Biochemist: What is the target, and where is the site?

Structural biologist: It is the endoribonuclease YbeY from Saganbacteria, possibly just one domain. The site spans several strands, with adjoining helices and loops.

Biochemist: The target sequence is MGMMKIFLNNKGQKNSQEEKIAGEEIKKEILKVLKTHKTEGELSITFGDGELLRKINKKYRKKNKTTDVLSFNLGDEKKIMGDIYISIPAAKKQAKEYNVSLKDELLRLAEHGTLHVLGYTHKEMGL

The starting binder, a nanobody, is QVQLQESGGGLVQAGGSLRLSCAASGNTSSNNYSGWYRQAPGKEREFVAAIVGLILTDYADSVKGRFTISRDNAKNTVYLQMNSLKPEDTAVYYCASGNNKYWGQGTQVTVSS

Here is the predicted structure of the unmutated complex.
Amino acid sequence: MGMMKIFLNNKGQKNSQEEKIAGEEIKKEILKVLKTHKTEGELSITFGDGELLRKINKKYRKKNKTTDVLSFNLGDEKKIMGDIYISIPAAKKQAKEYNVSLKDELLRLAEHGTLHVLGYTHKEMGL
Amino acid sequence: QVQLQESGGGLVQAGGSLRLSCAASGNTSSNNYSGWYRQAPGKEREFVAAIVGLILTDYADSVKGRFTISRDNAKNTVYLQMNSLKPEDTAVYYCASGNNKYWGQGTQVTVSS
């Protein structure tokens, strides 16, 4: 495996043991998605609360409201560089609504954010 | 285990600039949540700045607009660029990583009038 790094962070949210285990499983699944695209880069996945995502959404997207996931593609055609932010409270609410485990909903959000990062690489170079 | 070493401190006149570095060695942390704290004589250690991931930065109100935290993952180093320094910024500066699990020994910053 090449030089692909995935970091897991928590901010404004205290980790349960279940959330720690889910994070490691998510990291493994996201690495599978990435290995077919590029051989190097890094992805940071940060689990936080609704206020954190509201602040990020306001600062970088000009939207003063919370959301479930935000993703930022900072890479180029050669390297993946991305930040993904996931609201644990939103994921818990959505897991209940969709009748799925918290782990599965967190993975769904992380995969969505990862695909978004991968889809913006060429657009960033054209801008 | 992660070991942290600060450098770049020293004596500087008010209005001047310094750049602190925090080099990490040992096993890689599973998170990239790092920060700077400071402690003046007779005071409690206080938060200065943090960086989480690639873009999320946070600063104490007293340093906003003057200090900038950044990182170079290739060098396993976190930086604190300190501009427009004031005597009130005089303190021992500590870096932390792993969401405050690991701490450096500190570097002295002294800002003279």
């Amino acid at each position: 495996m090449g030089m692909m790094k995935i970091f897991l962070n928590n901010k404004g949210q205290k980790n349960s043991q279940e959330e720690k285990i889910a994070g490691e499983e998510i990291k493994k699944e996201i690495l599978k998605v990435l290995k077919t695209h590029k051989t190097e880069g890094e992805l940071s996945i940060t689990f936080g609360d609704g206020e954190l995502l509201r602040k990020i959404n306001k600062k970088y997207r000009k939207k003063n409201k919370t959301t479930d996931v935000l993703s930022f593609n900072l890479g180029d055609e050669k390297k993946i560089m991305g930040d993904i932010y996931i609201s644990i409270p939103a994921a818990k609410k959505q897991a209940k609504e969709y009748n799925v485990s918290l782990k599965d909903e967190l993975l769904r959000l992380a995969e969505h954010g990862t695909l978004h990062v991968l889809g913006y690489t060429h657009k960033e170079m054209g801008l | 285990q992660v070991q942290l070493q600060e450098s770049g401190g020293g004596l500087v006149q008010a209005g001047g600039s310094l750049r602190l570095s925090c080099a990490a060695s040992g096993n890689t942390s599973s998170n990239n949540y790092s920060g700077w704290y400071r402690q003046a004589p007779g005071k409690e250690r206080e938060f200065v700045a943090a960086i989480v991931g690639l873009i999320l930065t946070d600063y104490a109100d007293s340093v906003k607009g003057r200090f900038t935290i950044s990182r170079d993952n290739a060098k396993n180093t976190v930086y604190l660029q300190m501009n427009s320094l004031k005597p009130e910024d005089t303190a021992v500066y500590y870096c932390a990583s792993g969401n405050n699990k690991y701490w450096g020994q500190g570097t002295q910053v002294t800002v003279s009038s």

How should I read the results?

Structural biologist: Structures and outcomes alike are computed, with the interface assessed in models rather than measured. Numbering is sequential along each chain, not an antibody scheme. Each candidate carries substitutions in the binder and is compared with the reference, the best design so far.

Biochemist: What does arginine in place of Asn31 do, in CDR1?

Structural biologist: Asn31 rests against target Asn9. The candidate comes out far behind in the prediction, with no reliable placement. A long, charged side chain may fit poorly beside this strand.

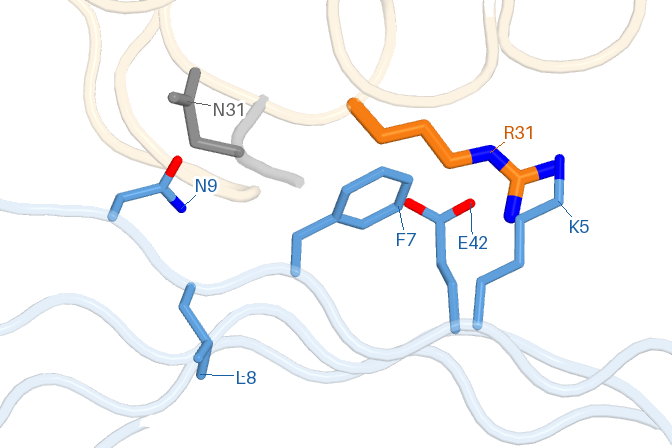
Arginine in place of Asn31, overlaid on the reference pose near target Phe7 and Asn9, with old side chains gray, new ones orange and target residues blue. Throughout, dashed lines are the polar contacts of just the one model drawn; the description keeps to bonds found in a majority of the models.

Biochemist: And aspartate in place of Ser29, tryptophan in place of Leu56 and alanine in place of Gly98?

Structural biologist: Ser29 grazes target Phe7, Leu56 meets target Leu52, Ile56 and Tyr85, and Gly98 has no lasting partner. The trio comes out behind. Tryptophan reaches target Lys55 and Lys59 but leaves Tyr85, and CDR1 loses hydrogen bonds. No single substitution can be blamed.

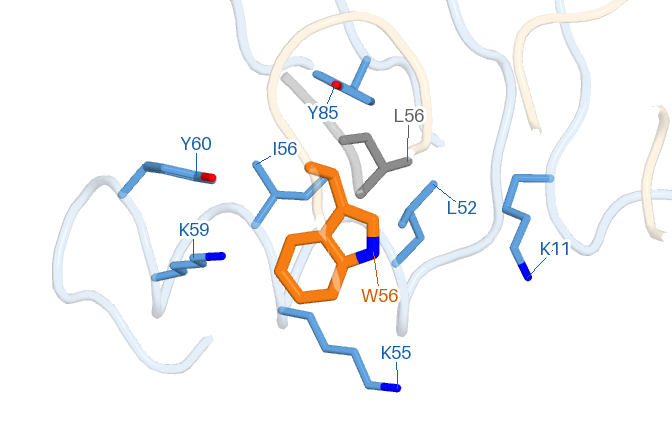
Tryptophan in place of Leu56, near target Leu52, Lys55, Ile56 and Lys59.

Biochemist: What about glutamate in place of Asp58, in CDR2?

Structural biologist: Asp58 only brushes target Lys11. The prediction puts this far behind. Glutamate forms a salt bridge with target Lys55, but CDR1 loses hydrogen bonds to target Leu8 and Asn9, perhaps outweighing the gain.

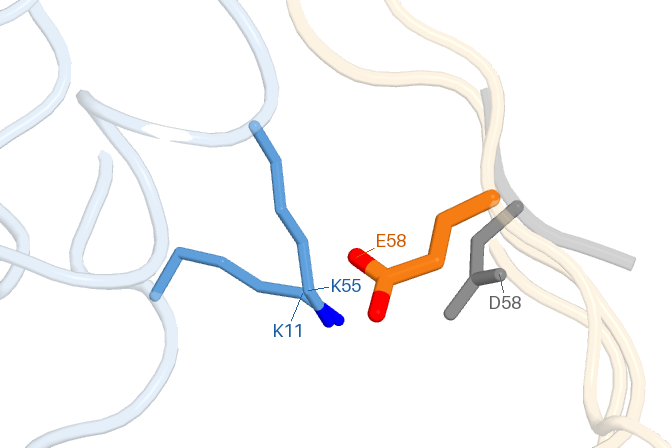
Glutamate in place of Asp58, with target Lys11 and Lys55.

Biochemist: Arginine in place of Ser29, tyrosine in place of Asn31 and leucine in place of Asn32?

Structural biologist: The first two sit by target Phe7 and Asn9, while Asn32 hydrogen-bonds to target Asn9 and Ser44. This comes out far behind, without a dependable pose. Added bulk and lost polar contacts could both contribute.

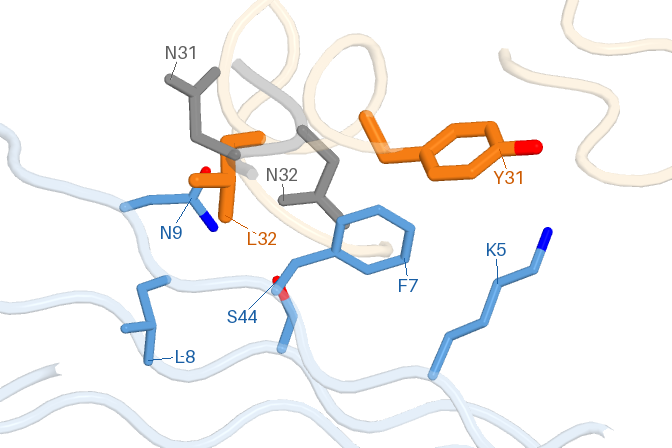
Tyrosine in place of Asn31 and leucine in place of Asn32, overlaid on the reference pose near target Asn9 and Ser44.

Biochemist: How does glutamate in place of Lys101 fare, in CDR3?

Structural biologist: Lys101 makes no consistent target contact. The candidate comes out behind. Glutamate finds no partner either, and contacts shuffle elsewhere without clearly explaining the result.

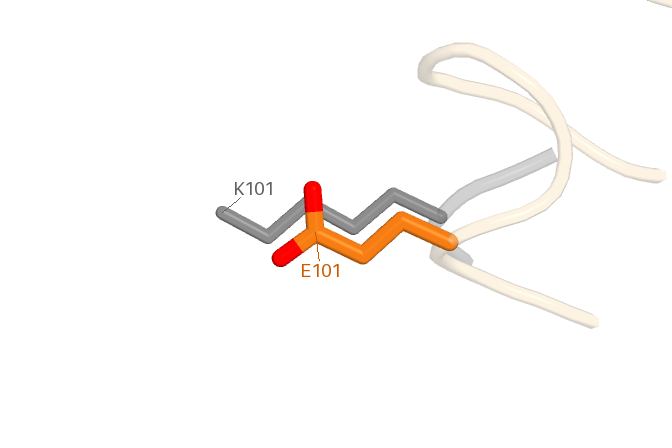
Glutamate in place of Lys101, with the old binder overlaid on the new pose.

Biochemist: Take aspartate in place of Ser29, phenylalanine in place of Leu54 and glutamate in place of Asp58.

Structural biologist: Ser29 and Asp58 make glancing contacts, while Leu54 lies against target Leu74, Met81, Gly82 and Asp83. Together they come out ahead in the prediction, and all three enter the reference. Phenylalanine additionally reaches target Phe7, Glu42, Leu43 and Ser44. Asp29 forms a salt bridge with target Lys5, and Glu58 with target Lys11. Broader packing and charge pairing plausibly help, though credit cannot be divided.

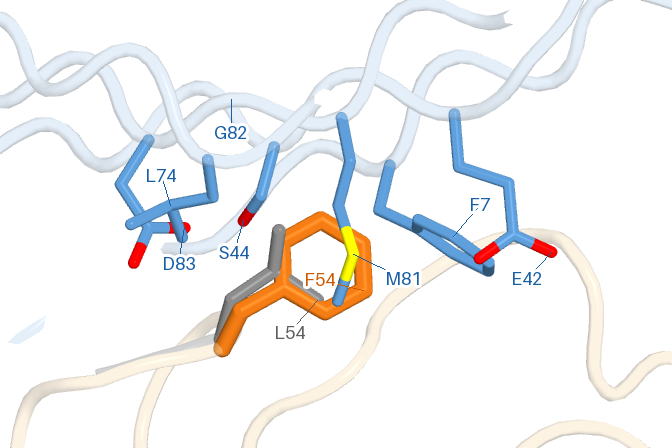
Phenylalanine in place of Leu54, among target Phe7, Ser44, Leu74 and Met81.

Biochemist: What of valine in place of Ile55, in CDR2?

Structural biologist: Ile55 nestles against target Tyr60, Phe72, Leu74 and Asp83, its backbone hydrogen-bonding to Tyr60 and Asp83. Valine comes out far behind. It keeps those bonds but trades target Leu74 for Tyr85, and Asp29's salt bridge disappears. The shorter side chain probably fills this hydrophobic patch less well.

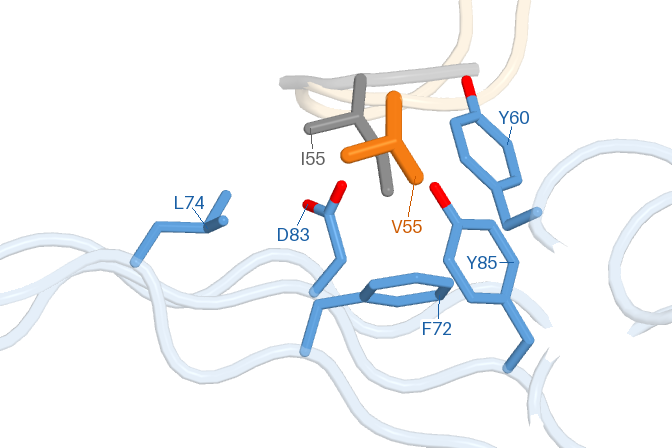
Valine in place of Ile55, with target Tyr60, Phe72, Leu74 and Tyr85.

Biochemist: Serine in place of Asn31, leucine in place of Asn32 and leucine in place of Val52?

Structural biologist: Asn31 now skims the target strand, Asn32 bonds to target Asn9 and Ser44, and Val52 touches target Lys11 and Thr46, with a backbone bond to Tyr85. The set lands behind. Binder Leu52 packs more widely but loses that bond, and Leu32 cannot make side-chain hydrogen bonds. Either loss might matter.

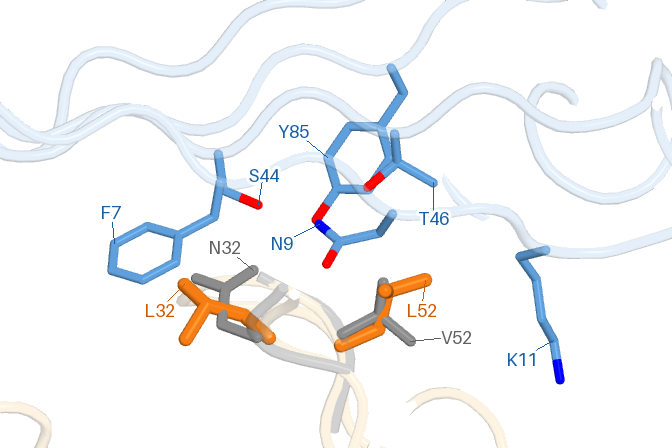
Leucine in place of both Asn32 and Val52, near target Asn9, Ser44 and Tyr85.

Biochemist: And glutamate in place of Lys101 on this reference?

Structural biologist: Lys101 still lacks a stable partner. Here the candidate comes out ahead, and Glu101 is kept. It makes no steady contact itself, although binder Ile55 regains target Tyr85. The contacts offer little explanation for the reversal.

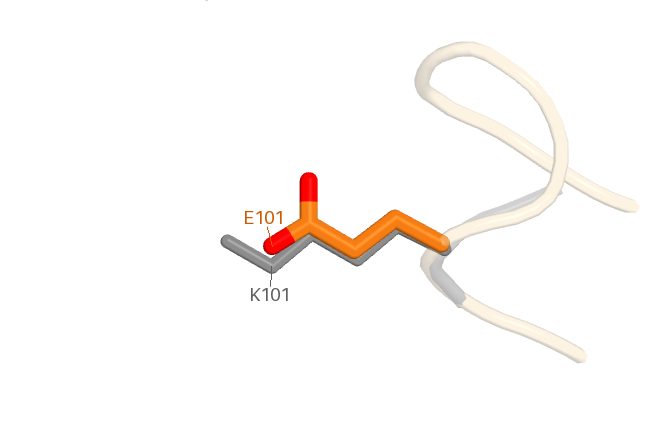
Glutamate in place of Lys101, with no target residue close enough to draw.

Biochemist: What about tryptophan in place of Leu56 alone?

Structural biologist: Leu56 touches target Ile56 and Tyr85. The prediction places this ahead, so tryptophan joins the reference. It keeps both partners and adds target Leu52, Lys55, Lys59 and Tyr60. The broad ring likely suits this helix face, where lysine stems extend the nonpolar surface.

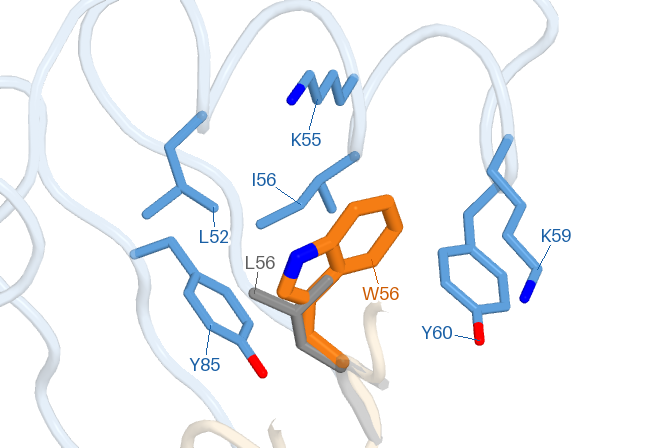
Tryptophan in place of Leu56, against target Leu52, Lys55, Lys59 and Tyr60.

Biochemist: And valine in place of Ile55 with that neighbor?

Structural biologist: Ile55 now contacts target Tyr60, Phe72, Leu74 and Tyr85. Valine comes out behind. Its backbone bonds survive, but packing against Tyr60 goes, again suggesting it is too small.

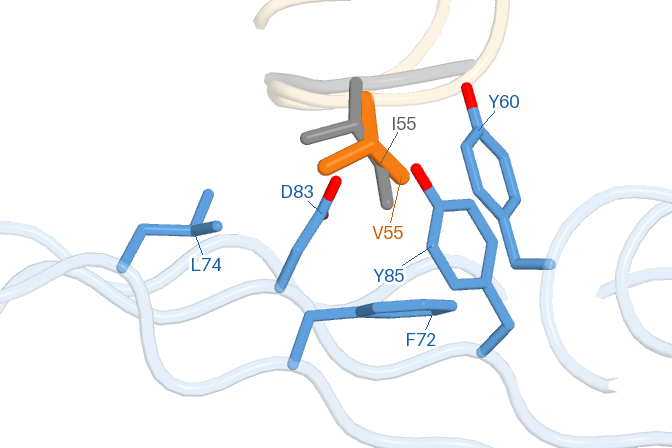
Valine in place of Ile55, near target Tyr60, Phe72 and Leu74.

Biochemist: Arginine in place of Gly53, tyrosine in place of Phe54 and phenylalanine in place of Glu58?

Structural biologist: Gly53 lightly touches target Ser44, Asp83 and their neighbors, Phe54 spreads across the strands, and Glu58 pairs with target Lys11. This comes out far behind, with no trustworthy pose. Crowding is plausible, as is the cost of removing an acid.

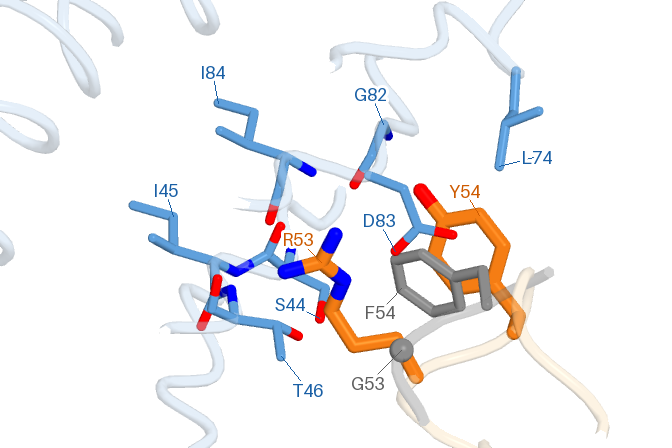
Arginine in place of Gly53 and tyrosine in place of Phe54, overlaid on the reference pose near target Ser44 and Asp83.

Biochemist: Just leucine in place of Gly53?

Structural biologist: Gly53 has only those light contacts. Leucine ends up far behind, with no convincing placement. The loop probably needs glycine's small size or backbone freedom.

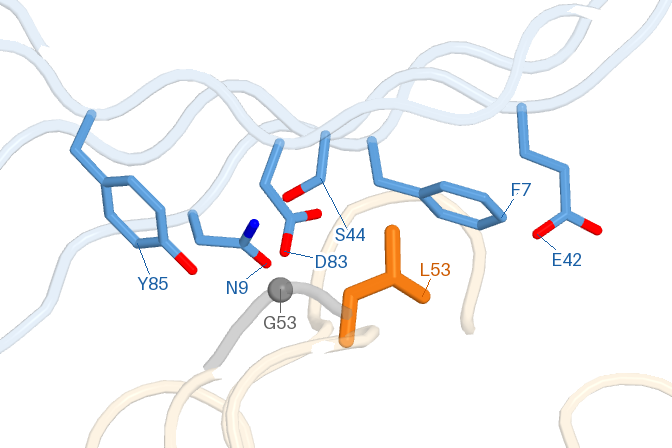
Leucine in place of Gly53, overlaid on the reference pose near target Ser44, Asp83 and Tyr85.

Biochemist: How about phenylalanine in place of Ile55?

Structural biologist: Ile55 occupies the patch around target Phe72. The candidate comes out far behind in the prediction. Phenylalanine loses target Phe72, Tyr85 and the backbone bond to Tyr60, so shape seems to matter beyond hydrophobicity.

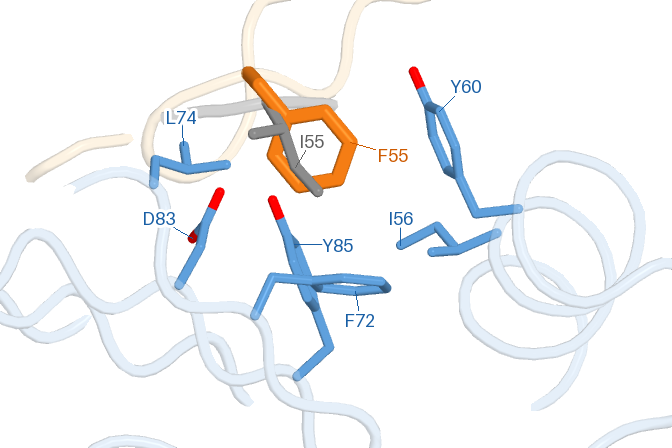
Phenylalanine in place of Ile55, among target Tyr60, Phe72 and Leu74.

Biochemist: And phenylalanine in place of Ser30?

Structural biologist: Ser30 makes a backbone-to-backbone hydrogen bond with target Leu8. This falls far behind. Phenylalanine holds no steady contact, and Asn32 loses its backbone bond to target Asn9. The ring may push CDR1 off the strand.

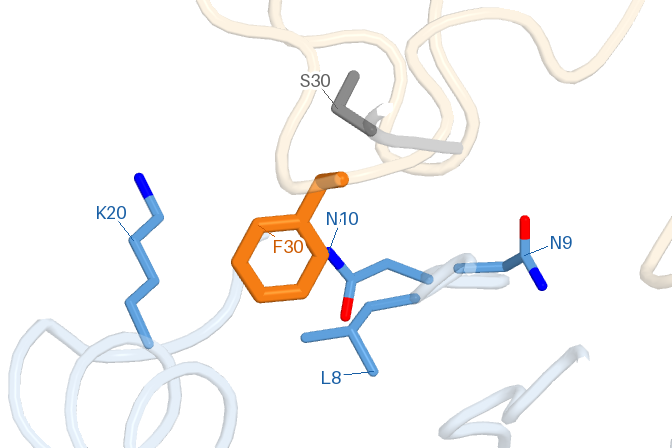
Phenylalanine in place of Ser30, near target Leu8 and Asn9.

Biochemist: Isoleucine in place of Tyr33, proline in place of Phe54 and leucine in place of Ile55?

Structural biologist: Tyr33 lies along target Asn9, Asn10 and Lys11, while Phe54 and Ile55 cover their adjoining patches. The combination comes out far behind, and the pose moves. Proline keeps only target Ser44 and Asp83, Ile33 loses a backbone bond to target Asn9, and Leu55 misses target Tyr85. Lost packing probably contributes, but no substitution is isolated.

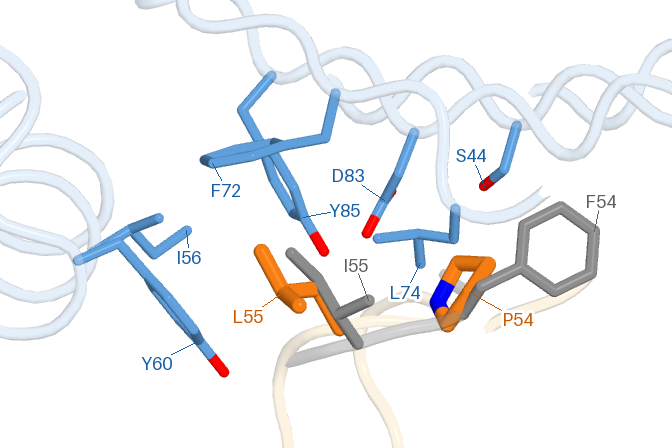
Proline in place of Phe54 and leucine in place of Ile55, near target Ser44, Tyr60 and Asp83.

Biochemist: What does proline in place of Ile55 do?

Structural biologist: Ile55 supplies packing and backbone bonds to target Tyr60 and Asp83. Proline comes out far behind, merely grazing Tyr60. Its ring constrains the backbone and removes the amide hydrogen, which likely disrupts those bonds.

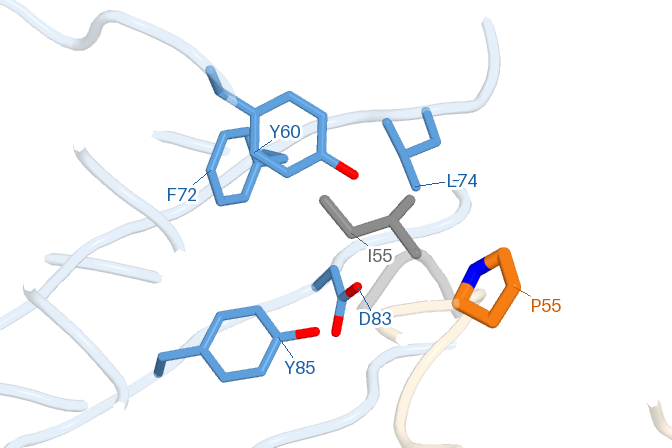
Proline in place of Ile55, near target Tyr60 and Asp83.

Biochemist: Which design is best overall?

Structural biologist: The one carrying Asp29, Phe54, Trp56, Glu58 and Glu101. It comes out far ahead of the start, with a confidently predicted interface.

Its sequence is QVQLQESGGGLVQAGGSLRLSCAASGNTDSNNYSGWYRQAPGKEREFVAAIVGFIWTEYADSVKGRFTISRDNAKNTVYLQMNSLKPEDTAVYYCASGNNEYWGQGTQVTVSS

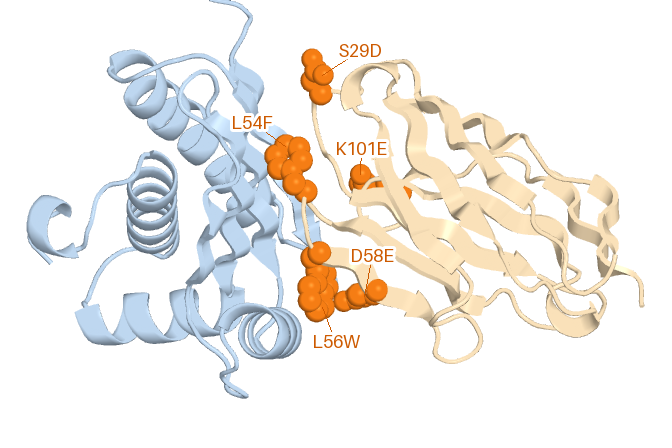
The final complex, with the target pale blue, the binder pale orange and substituted side chains as orange spheres.

Biochemist: So what does this target want?

Structural biologist: The predictions favor a hydrophobic CDR2 core in the binder: phenylalanine at 54 across the strands, isoleucine at 55 against target Tyr60 and Phe72, and tryptophan at 56 on the helix. They also favor CDR1 hydrogen bonds, from Ser30 to target Leu8 and from Asn32 to target Asn9 and Ser44. Acids at binder positions 29 and 58 pair with target Lys5 and Lys11, though their support comes only in combination with Phe54, and Glu101 helps only in some backgrounds. The predictions argue against bulk at binder positions 30, 31 and 53, and against a smaller, aromatic or proline residue at 55.